The surface this antibody covers has two characters. Part of it is small and greasy, built from alanine, valine, methionine and proline. Beside that lies a strongly positive stretch of arginines and lysines, so a binder has to satisfy both. The target is a c-type cytochrome from unclassified Neptuniibacter, a member of a protein family that carries covalently attached heme. The binder is an antibody Fv, a paired VH and VL. Nothing here was measured in a laboratory: the structures and the binding outcomes are all computational predictions.

Target sequence: MKLKMKLPLLVLPLLLGEAVYADSQATYQQKCMACHDNGVAGAPKMTDRGAWTARLAERGIEGLYTSALKGRKAMPPKGACFDCSDEQIKRVVDFMVKGN

Starting binder, VH and VL: VH: DVQLQESGPSLVKPSQTLSLTCSVTGDSLTNGAWSWIRKFPGNRLEYMGYVLLAGIAYYNPSLKSRISITRDTSKNQYYLDLNSVTTEDTATYYCANEPLDYWGQGTLVTVSA VL: DIVLTQSPATLSVTPGNSVSLSCRASQSVEKDLHWYQQKSHESPRLLIKFISELESGIPSRFSGSGSGTDFTLSINSVETEDFGMYFCQQDNQWPTTFGGGTKLEIK

Structure prediction before any mutation:
Amino acid sequence: MKLKMKLPLLVLPLLLGEAVYADSQATYQQKCMACHDNGVAGAPKMTDRGAWTARLAERGIEGLYTSALKGRKAMPPKGACFDCSDEQIKRVVDFMVKGN
Amino acid sequence: DVQLQESGPSLVKPSQTLSLTCSVTGDSLTNGAWSWIRKFPGNRLEYMGYVLLAGIAYYNPSLKSRISITRDTSKNQYYLDLNSVTTEDTATYYCANEPLDYWGQGTLVTVSA
Amino acid sequence: DIVLTQSPATLSVTPGNSVSLSCRASQSVEKDLHWYQQKSHESPRLLIKFISELESGIPSRFSGSGSGTDFTLSINSVETEDFGMYFCQQDNQWPTTFGGGTKLEIK
Repeated sequence: MKLKMKLPLLVLPLLLGEAVYADSQATYQQKCMACHDNGVAGAPKMTDRGAWTARLAERGIEGLYTSALKGRKAMPPKGACFDCSDEQIKRVVDFMVKGN
Repeated sequence: DVQLQESGPSLVKPSQTLSLTCSVTGDSLTNGAWSWIRKFPGNRLEYMGYVLLAGIAYYNPSLKSRISITRDTSKNQYYLDLNSVTTEDTATYYCANEPLDYWGQGTLVTVSA
Repeated sequence: DIVLTQSPATLSVTPGNSVSLSCRASQSVEKDLHWYQQKSHESPRLLIKFISELESGIPSRFSGSGSGTDFTLSINSVETEDFGMYFCQQDNQWPTTFGGGTKLEIK
């Protein structure tokens, strides 16, 4: 009985991490993937590590947040997610940068 | 090389829907984003919006309630529908790729009673 | 939306002379400022991207300069094929916008 109680406590951080990852993945798939999976309209591909590294070096993570929140080039503000909070968008940016 | 060609009626009556086709050769619609731009009398250019492979489109907010951009990948064509036109929609309409380095020749559409 | 103001509206020039066309942005567009040429009955043609990068096949008599909010297209020794409309375009912020154009015509 006591060992089962410790197992739930150890799993809780993983479940929170999976929920945040799944939320960001869902938002990416709905709003961002159409351009960012295949580099459409000049969008950096999710798999292009060099493109994201170069952008981080030039603009920093705060610059990437600003681009996503305000829109840039062919990317509309928040990928046209009108009901996404600023924090949801920042988490999607983090997801996209990490997925390189 | 990518080539784009607009087609459709040159005269549309007020309150009707303006419908245009862009035919794309030398590339597949699956490989890009595909735009509509118009030039008014007096040479003002307005970016209207674009469409992606999944049928997702993004519109200039100035046109959001009246505009629809769609595509048919089997025909390698994409389309503009502009609803409830007025004489102020008289313009030369261009199709183009993103980032606007290949343009069609343009088609003049006149909105007149 | 970012407003691009081009001046002058019309510029008359004798072939062989040099000219400069101005584009001013309502706010900084960083380096995301591009120039197009449109001759009568033709589509716009990209001349210069990112302020000063000449597109392939564009004559070296065209050059671009500026930064932030103030930009210039220069044509050294204008040739007869250069007459037409010139537009600046920004894509720093969505949606992209264009300047009102400068008509380059023969004097």

Residues are numbered sequentially along each chain, not by an antibody scheme. On the target, the greasy part includes Ala34, Val40, Ala41, Ala74, Met75, Pro76 and Pro77, and the positive part includes Arg59, Lys70, Arg72 and Lys73. The starting binder is the first baseline. Its modelled placement on the target is uncertain, so its individual contacts cannot be read with confidence.

## VH asparagine 31 to aspartate

True or false: mutating VH asparagine 31 to aspartate, in CDR-H1, would cost the binder some of its binding to the target? False; binding is predicted to be retained, and the baseline stays as it is. The mutation swaps a neutral polar side chain for a negative one of nearly the same size. Neither version is placed reliably enough to say what residue 31 touches, so the contacts offer no explanation.

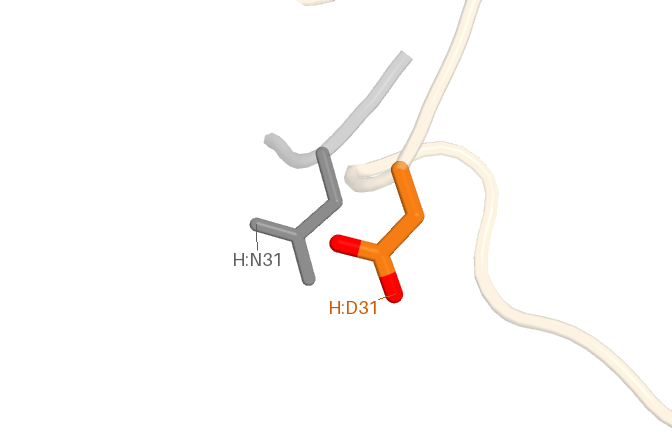
VH asparagine 31 to aspartate in close-up, with the old side chain in gray and the new one in orange; no target residue, which would be blue, is close enough to be drawn. Here and below, any dashes link polar atoms that lie close in one sampled model; some don't hold up in repeat predictions, and the text doesn't count them.

## VL aspartate 32 to methionine

Is VL aspartate 32 to methionine, in CDR-L1, an upgrade? No, a downgrade: the variant is predicted to bind less well, and the baseline is kept. The mutation replaces a negative charge with a neutral, greasy side chain. No reliable contacts are available before or after. One possible inference is that a negative charge is worth keeping against a surface so rich in arginine and lysine.

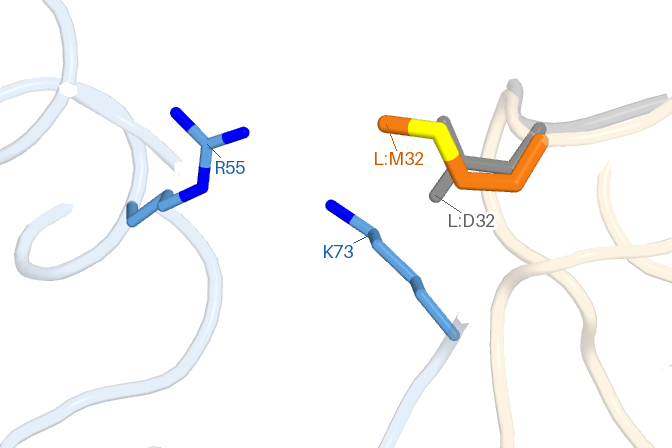
VL aspartate 32 to methionine, with the old binder laid onto the new pose and target residues Arg55 and Lys73 drawn.

## VL glutamine 93 to asparagine

True or false: compared with the baseline, VL glutamine 93 to asparagine, in CDR-L3, changes binding to the target very little? False; binding is predicted to deteriorate, and the mutation is not carried forward. Both side chains end in the same amide group, but asparagine is shorter. Lost reach may therefore be the cause, though this is only an inference, since the pose is too uncertain to show what either residue contacts.

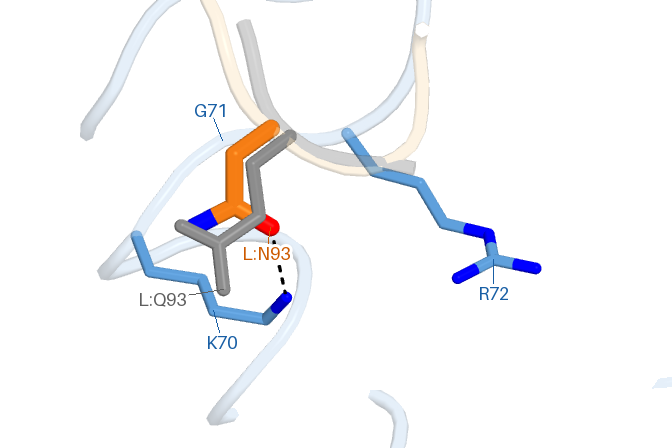
VL glutamine 93 to asparagine, with target residues Lys70, Gly71 and Arg72 drawn.

## VH leucine 52 to isoleucine

Might the VH leucine 52 to isoleucine variant, changed in CDR-H2, be expected to bind the target more poorly? No; it should bind better, according to the prediction, and it becomes the new baseline. Leucine 52 has no reliable modelled contacts, whereas isoleucine 52 rests against the target's Ala34 and Val40. The two side chains are equally greasy and differ only in where they branch, so the shape of isoleucine probably suits this small hydrophobic spot.

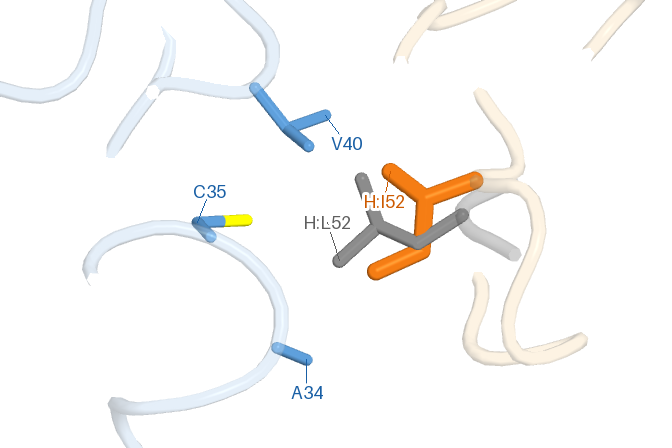
VH leucine 52 to isoleucine, with target residues Ala34, Cys35 and Val40 drawn.

## VL glutamate 30 to arginine

What does VL glutamate 30 to arginine, in CDR-L1, do to complex formation with the target? It is predicted to leave complex formation about as favourable as before, so the baseline does not change. That is surprising. Glutamate 30 forms salt bridges with the target's Arg59 and Arg72, while arginine 30 carries the same charge as both and keeps only a marginal contact with Arg59. The contacts alone would suggest a loss, and they do not explain why none is predicted.

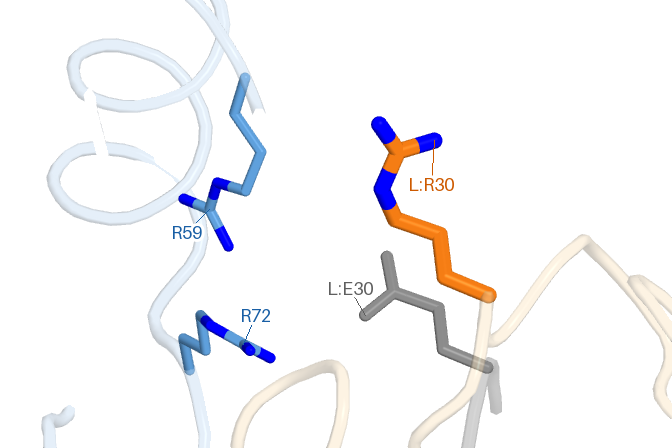
VL glutamate 30 to arginine, with target residues Arg59 and Arg72 drawn.

## VH isoleucine 52 to threonine

True or false: VH isoleucine 52 to threonine, back in CDR-H2, would cost the binder some of its binding to the target? True, and the predicted loss is large. The baseline keeps isoleucine, which lies against the target's Ala34 and Val40. Threonine branches at the same point but puts a hydroxyl where isoleucine has greasy carbon, and the variant no longer has a reliable pose. The likely reason is that a polar group is a poor match for this hydrophobic spot.

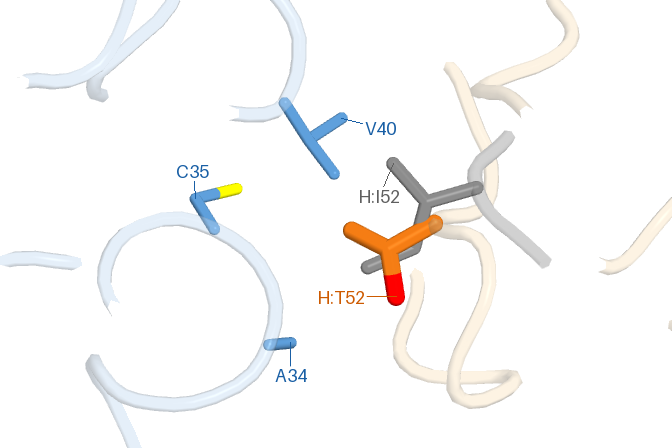
VH isoleucine 52 to threonine, with target residues Ala34, Cys35 and Val40 drawn.

## VH tyrosine 58 to glycine

Is VH tyrosine 58 to glycine, also in CDR-H2, an upgrade? No, a steep downgrade in predicted binding, and tyrosine stays in the baseline. Its ring sits against the target's Pro76 and Ala80. Glycine has no side chain to put there, and the variant loses its reliable pose. The inference is simple: removing the whole aromatic surface leaves the proline-rich part of the target without a partner.

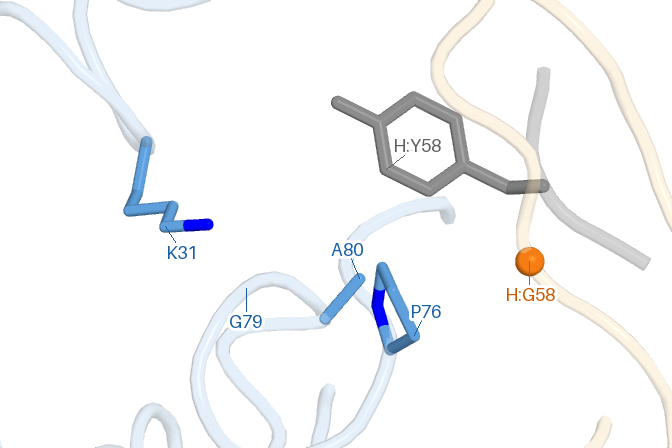
VH tyrosine 58 to glycine, with target residues Lys31, Pro76, Gly79 and Ala80 drawn.

## VL tryptophan 94 to serine

True or false: compared with the baseline, VL tryptophan 94 to serine, in CDR-L3, changes binding to the target very little? False; binding is predicted to improve, and the variant becomes the baseline. Tryptophan 94 covers the target's Ala74, Met75, Pro76 and Pro77, so a large greasy contact is given up. In exchange, the backbone of serine 94 hydrogen-bonds to the backbones of Lys70 and Gly71, and the residue touches Gly71 and Pro77.

The whole binder also shifts. VH glutamate 98 now meets Ala74, VL glutamine 93 meets Lys70, and VH tyrosine 58 moves from Pro76 to Pro77. VH alanine 33 loses Ala41, and VH isoleucine 52 loses Ala34. A smaller residue may let the loop sit closer, but the shift makes it impossible to credit any one contact.

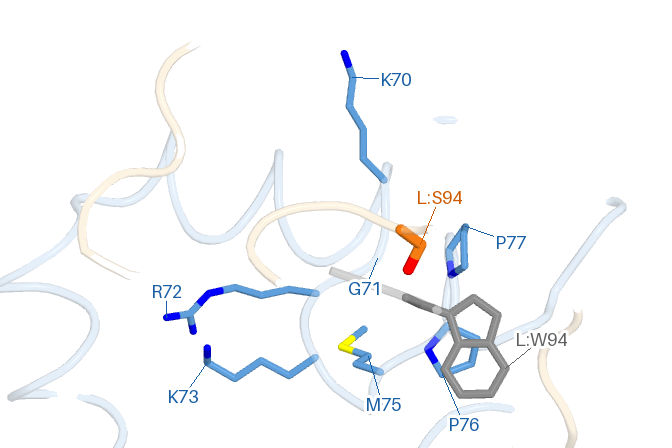
VL tryptophan 94 to serine, with target residues Lys70, Gly71, Arg72, Lys73, Met75, Pro76 and Pro77 drawn.

## VL glutamate 30 to tyrosine

Might the VL glutamate 30 to tyrosine variant, changed in CDR-L1, be expected to bind the target more poorly? No; better binding is predicted, and tyrosine 30 joins the baseline. Glutamate 30 forms a salt bridge with the target's Arg59. Tyrosine gives that up and lays its ring against the same arginine. Two neighbours now reach Arg59 as well: VL aspartate 32 through a salt bridge and VL asparagine 92 through a hydrogen bond. A plausible reading is that an aromatic ring can hold one side of arginine while other residues satisfy its charge.

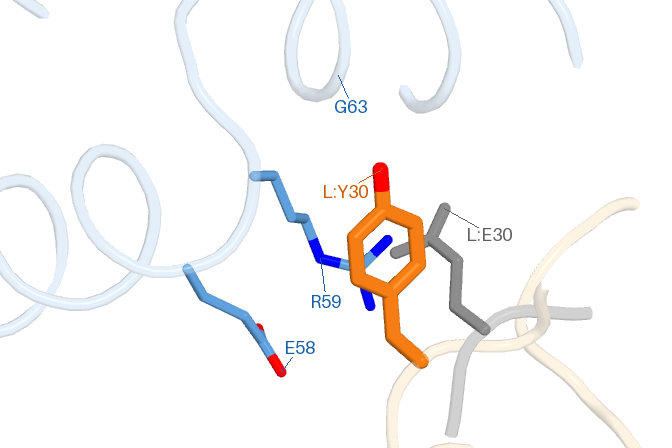
VL glutamate 30 to tyrosine, with target residues Glu58, Arg59 and Gly63 drawn.

## VH glutamate 98 to asparagine

What does VH glutamate 98 to asparagine, in CDR-H3, do to complex formation with the target? It is predicted to have little effect, and the baseline keeps glutamate. Glutamate 98 rests against the target's Ala74, while the shorter, neutral asparagine makes only slight contact with Ala74 and Lys73. Elsewhere, VH leucine 53 loses its contact with Val40. Since the prediction barely moves, the glutamate contact probably contributes little.

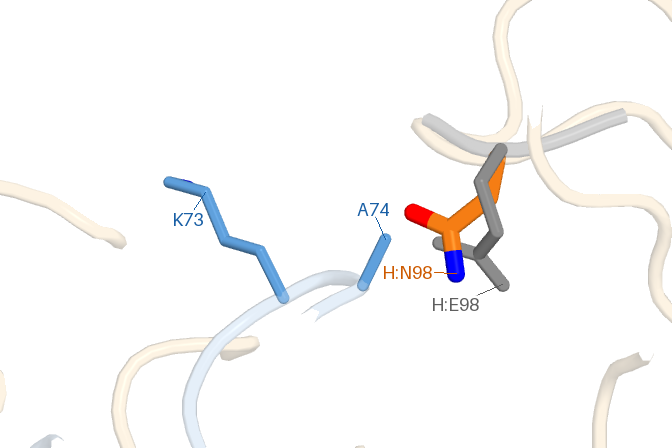
VH glutamate 98 to asparagine, with target residues Lys73 and Ala74 drawn.

## VH asparagine 31 to aspartate, on the current baseline

True or false: VH asparagine 31 to aspartate, now tried on the changed binder, would cost it some of its binding to the target? False; binding is again predicted to be retained, and the baseline is unchanged. This time the contacts are visible. Asparagine 31 only grazes the target's Ala41, while aspartate 31 forms a hydrogen bond with it, backbone to backbone. Such a bond does not use the new side chain's charge, which may be why the swap matters so little.

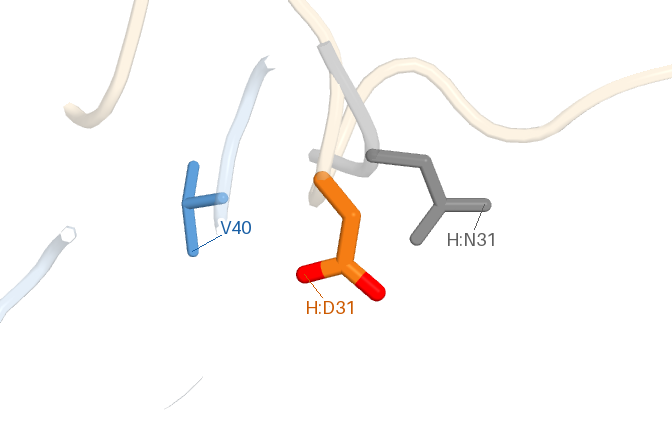
VH asparagine 31 to aspartate on the current baseline, with target residue Val40 drawn.

## VL tyrosine 30 to arginine

Is VL tyrosine 30 to arginine, in CDR-L1, an upgrade? No, a severe downgrade in predicted binding, so tyrosine stays. Both side chains lie against the target's Arg59, but arginine brings a second positive charge close to the first. Repulsion is the likely reason. Even so, arginine at this position was tolerated when it replaced glutamate in an earlier baseline, so its cost seems to depend on the surrounding pose and on what it replaces.

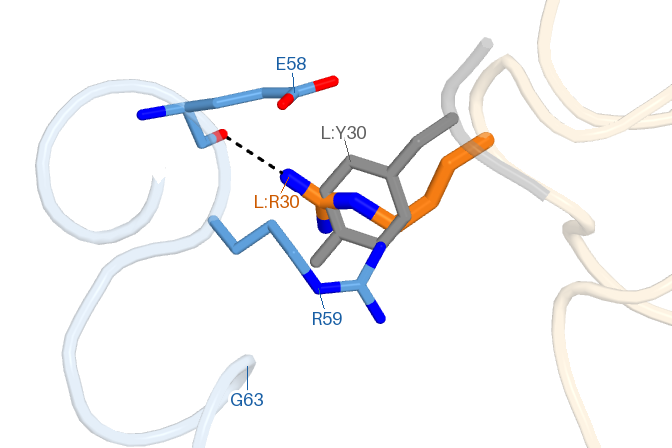
VL tyrosine 30 to arginine, with target residues Glu58, Arg59 and Gly63 drawn.

## VH leucine 53 to valine

True or false: compared with the baseline, VH leucine 53 to valine, in CDR-H2, changes binding to the target very little? True, as far as the prediction goes, and leucine remains in the baseline. Both side chains sit against the target's Ala34 and Val40. Valine is a little smaller but just as hydrophobic in character, which probably suffices here.

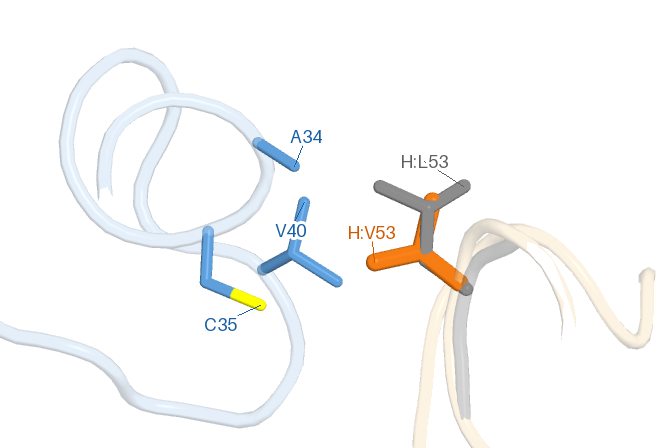
VH leucine 53 to valine, with target residues Ala34, Cys35 and Val40 drawn.

## VL threonine 96 to alanine

Might the VL threonine 96 to alanine variant, changed in CDR-L3, be expected to bind the target more poorly? No; predicted binding is similar, and the baseline stands. Neither threonine nor alanine keeps a lasting contact with the target. Trimming a side chain that does not take part in the interface would be expected to change little.

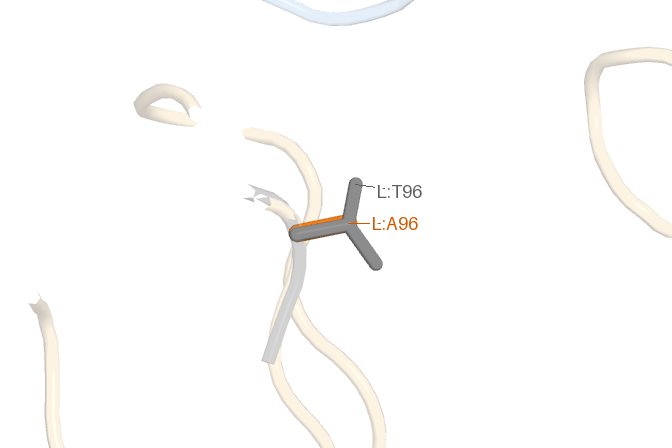
VL threonine 96 to alanine; no target residue is close enough to be drawn.

## VL serine 94 to asparagine

What does VL serine 94 to asparagine, in CDR-L3, do to complex formation with the target? The prediction is that it neither helps nor hurts noticeably, and serine is kept. Both residues touch the target's Gly71 and hydrogen-bond to it, backbone to backbone. The asparagine side chain adds a hydrogen bond to the backbone of Lys73, and VH tyrosine 50 gains one to the backbone of Met75. Against that, VH leucine 53 loses Val40. These gains and losses may roughly cancel.

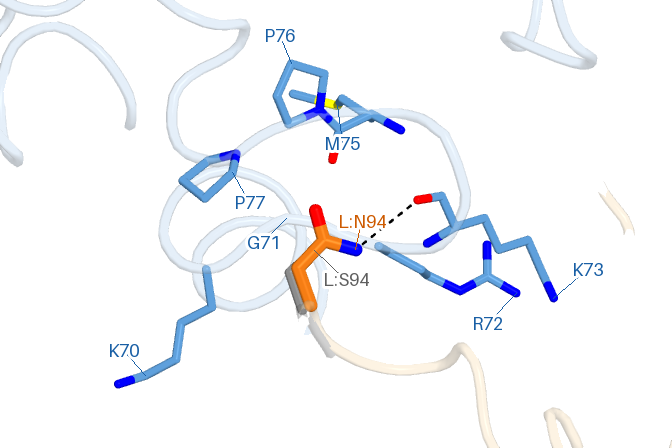
VL serine 94 to asparagine, with target residues Lys70, Gly71, Arg72, Lys73, Met75, Pro76 and Pro77 drawn.

## VL asparagine 92 to tyrosine

True or false: VL asparagine 92 to tyrosine, in CDR-L3, would cost the binder some of its binding to the target? True; a large loss is predicted, and asparagine stays. Asparagine 92 hydrogen-bonds to the target's Arg59, whereas tyrosine 92 only lies against it. An aromatic ring on this same arginine is welcome from position 30, but here the much bulkier side chain replaces a compact polar one, and the lost hydrogen bond is a likely part of the cost.

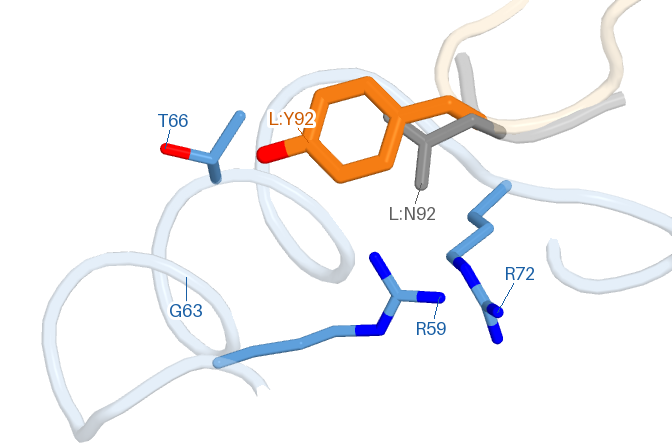
VL asparagine 92 to tyrosine, with target residues Arg59, Gly63, Thr66 and Arg72 drawn.

## VL tyrosine 30 to phenylalanine

Is VL tyrosine 30 to phenylalanine, in CDR-L1, an upgrade? No, more of a sidegrade: predicted binding is about the same, and the baseline keeps tyrosine. The only difference is the hydroxyl, and both rings lie against the target's Arg59. This suggests that the ring matters at position 30 and the hydroxyl hardly at all.

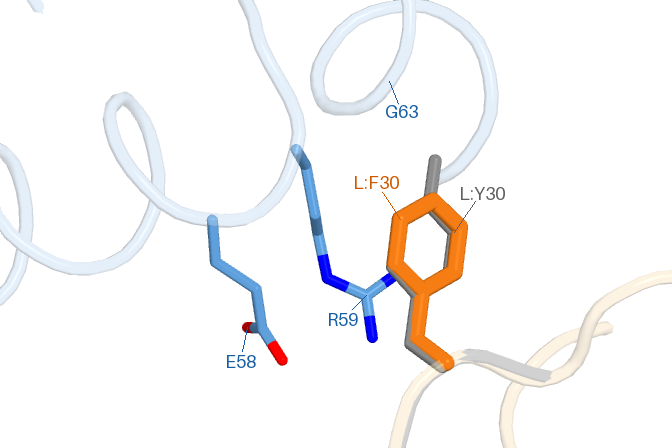
VL tyrosine 30 to phenylalanine, with target residues Glu58, Arg59 and Gly63 drawn.

## The best design

The best design is the last baseline. It carries three mutations: VH leucine 52 to isoleucine, VL tryptophan 94 to serine and VL glutamate 30 to tyrosine. Its predicted binding is far better than the starting binder's, and its modelled interface is held with moderate confidence.

Final binder, VH and VL: VH: DVQLQESGPSLVKPSQTLSLTCSVTGDSLTNGAWSWIRKFPGNRLEYMGYVILAGIAYYNPSLKSRISITRDTSKNQYYLDLNSVTTEDTATYYCANEPLDYWGQGTLVTVSA VL: DIVLTQSPATLSVTPGNSVSLSCRASQSVYKDLHWYQQKSHESPRLLIKFISELESGIPSRFSGSGSGTDFTLSINSVETEDFGMYFCQQDNQSPTTFGGGTKLEIK

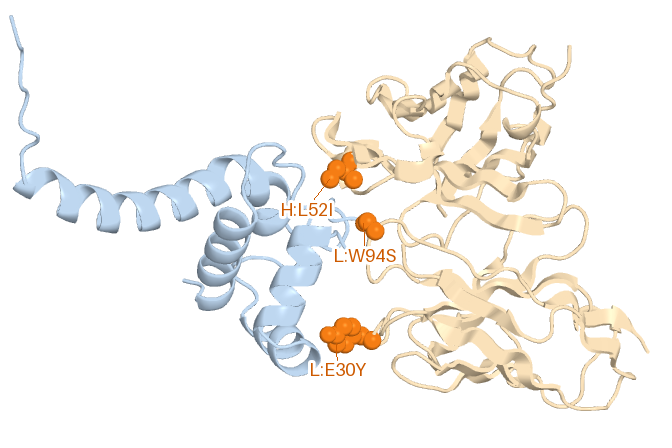
The whole final complex, with the target in pale blue, the binder in pale orange, and the side chains that differ from the start as orange spheres.

## What this target wants from a binder

The predictions favor a division of labour. VH covers the greasy part of the target. Position 52 wants a branched, purely hydrophobic side chain: isoleucine is preferred to leucine, and threonine is strongly disfavored. Position 53, against Ala34 and Val40, accepts either leucine or valine. Position 58 needs more than glycine can offer, and its tyrosine meets Pro77 in the final model. VH tyrosine 50, never varied, also appears useful, resting on Ala74 and Pro76 while its side chain hydrogen-bonds to the backbone of Ala74.

VL handles the positive part. Position 30 favors an aromatic ring against Arg59, with or without a hydroxyl, and arginine is a risky choice there. Position 32 favors aspartate, which forms salt bridges with Arg59, Arg72 and Lys73 in the final model; untested aspartate 91 pairs with Lys73 in the same way. Position 92 favors compact, polar asparagine over tyrosine. Position 93 favors glutamine over its shorter relative, though that comparison comes from an uncertain pose. Position 94 does well with a small polar residue whose backbone can bond to Gly71, and it does not need tryptophan's bulk.

What the predictions warn against is polarity in the greasy spot at VH 52, loss of the ring at VH 58, and bulk at VL 92. VH 31, VH 98 and VL 96 tolerate the changes tried, so they look like places to adjust other properties at little predicted cost.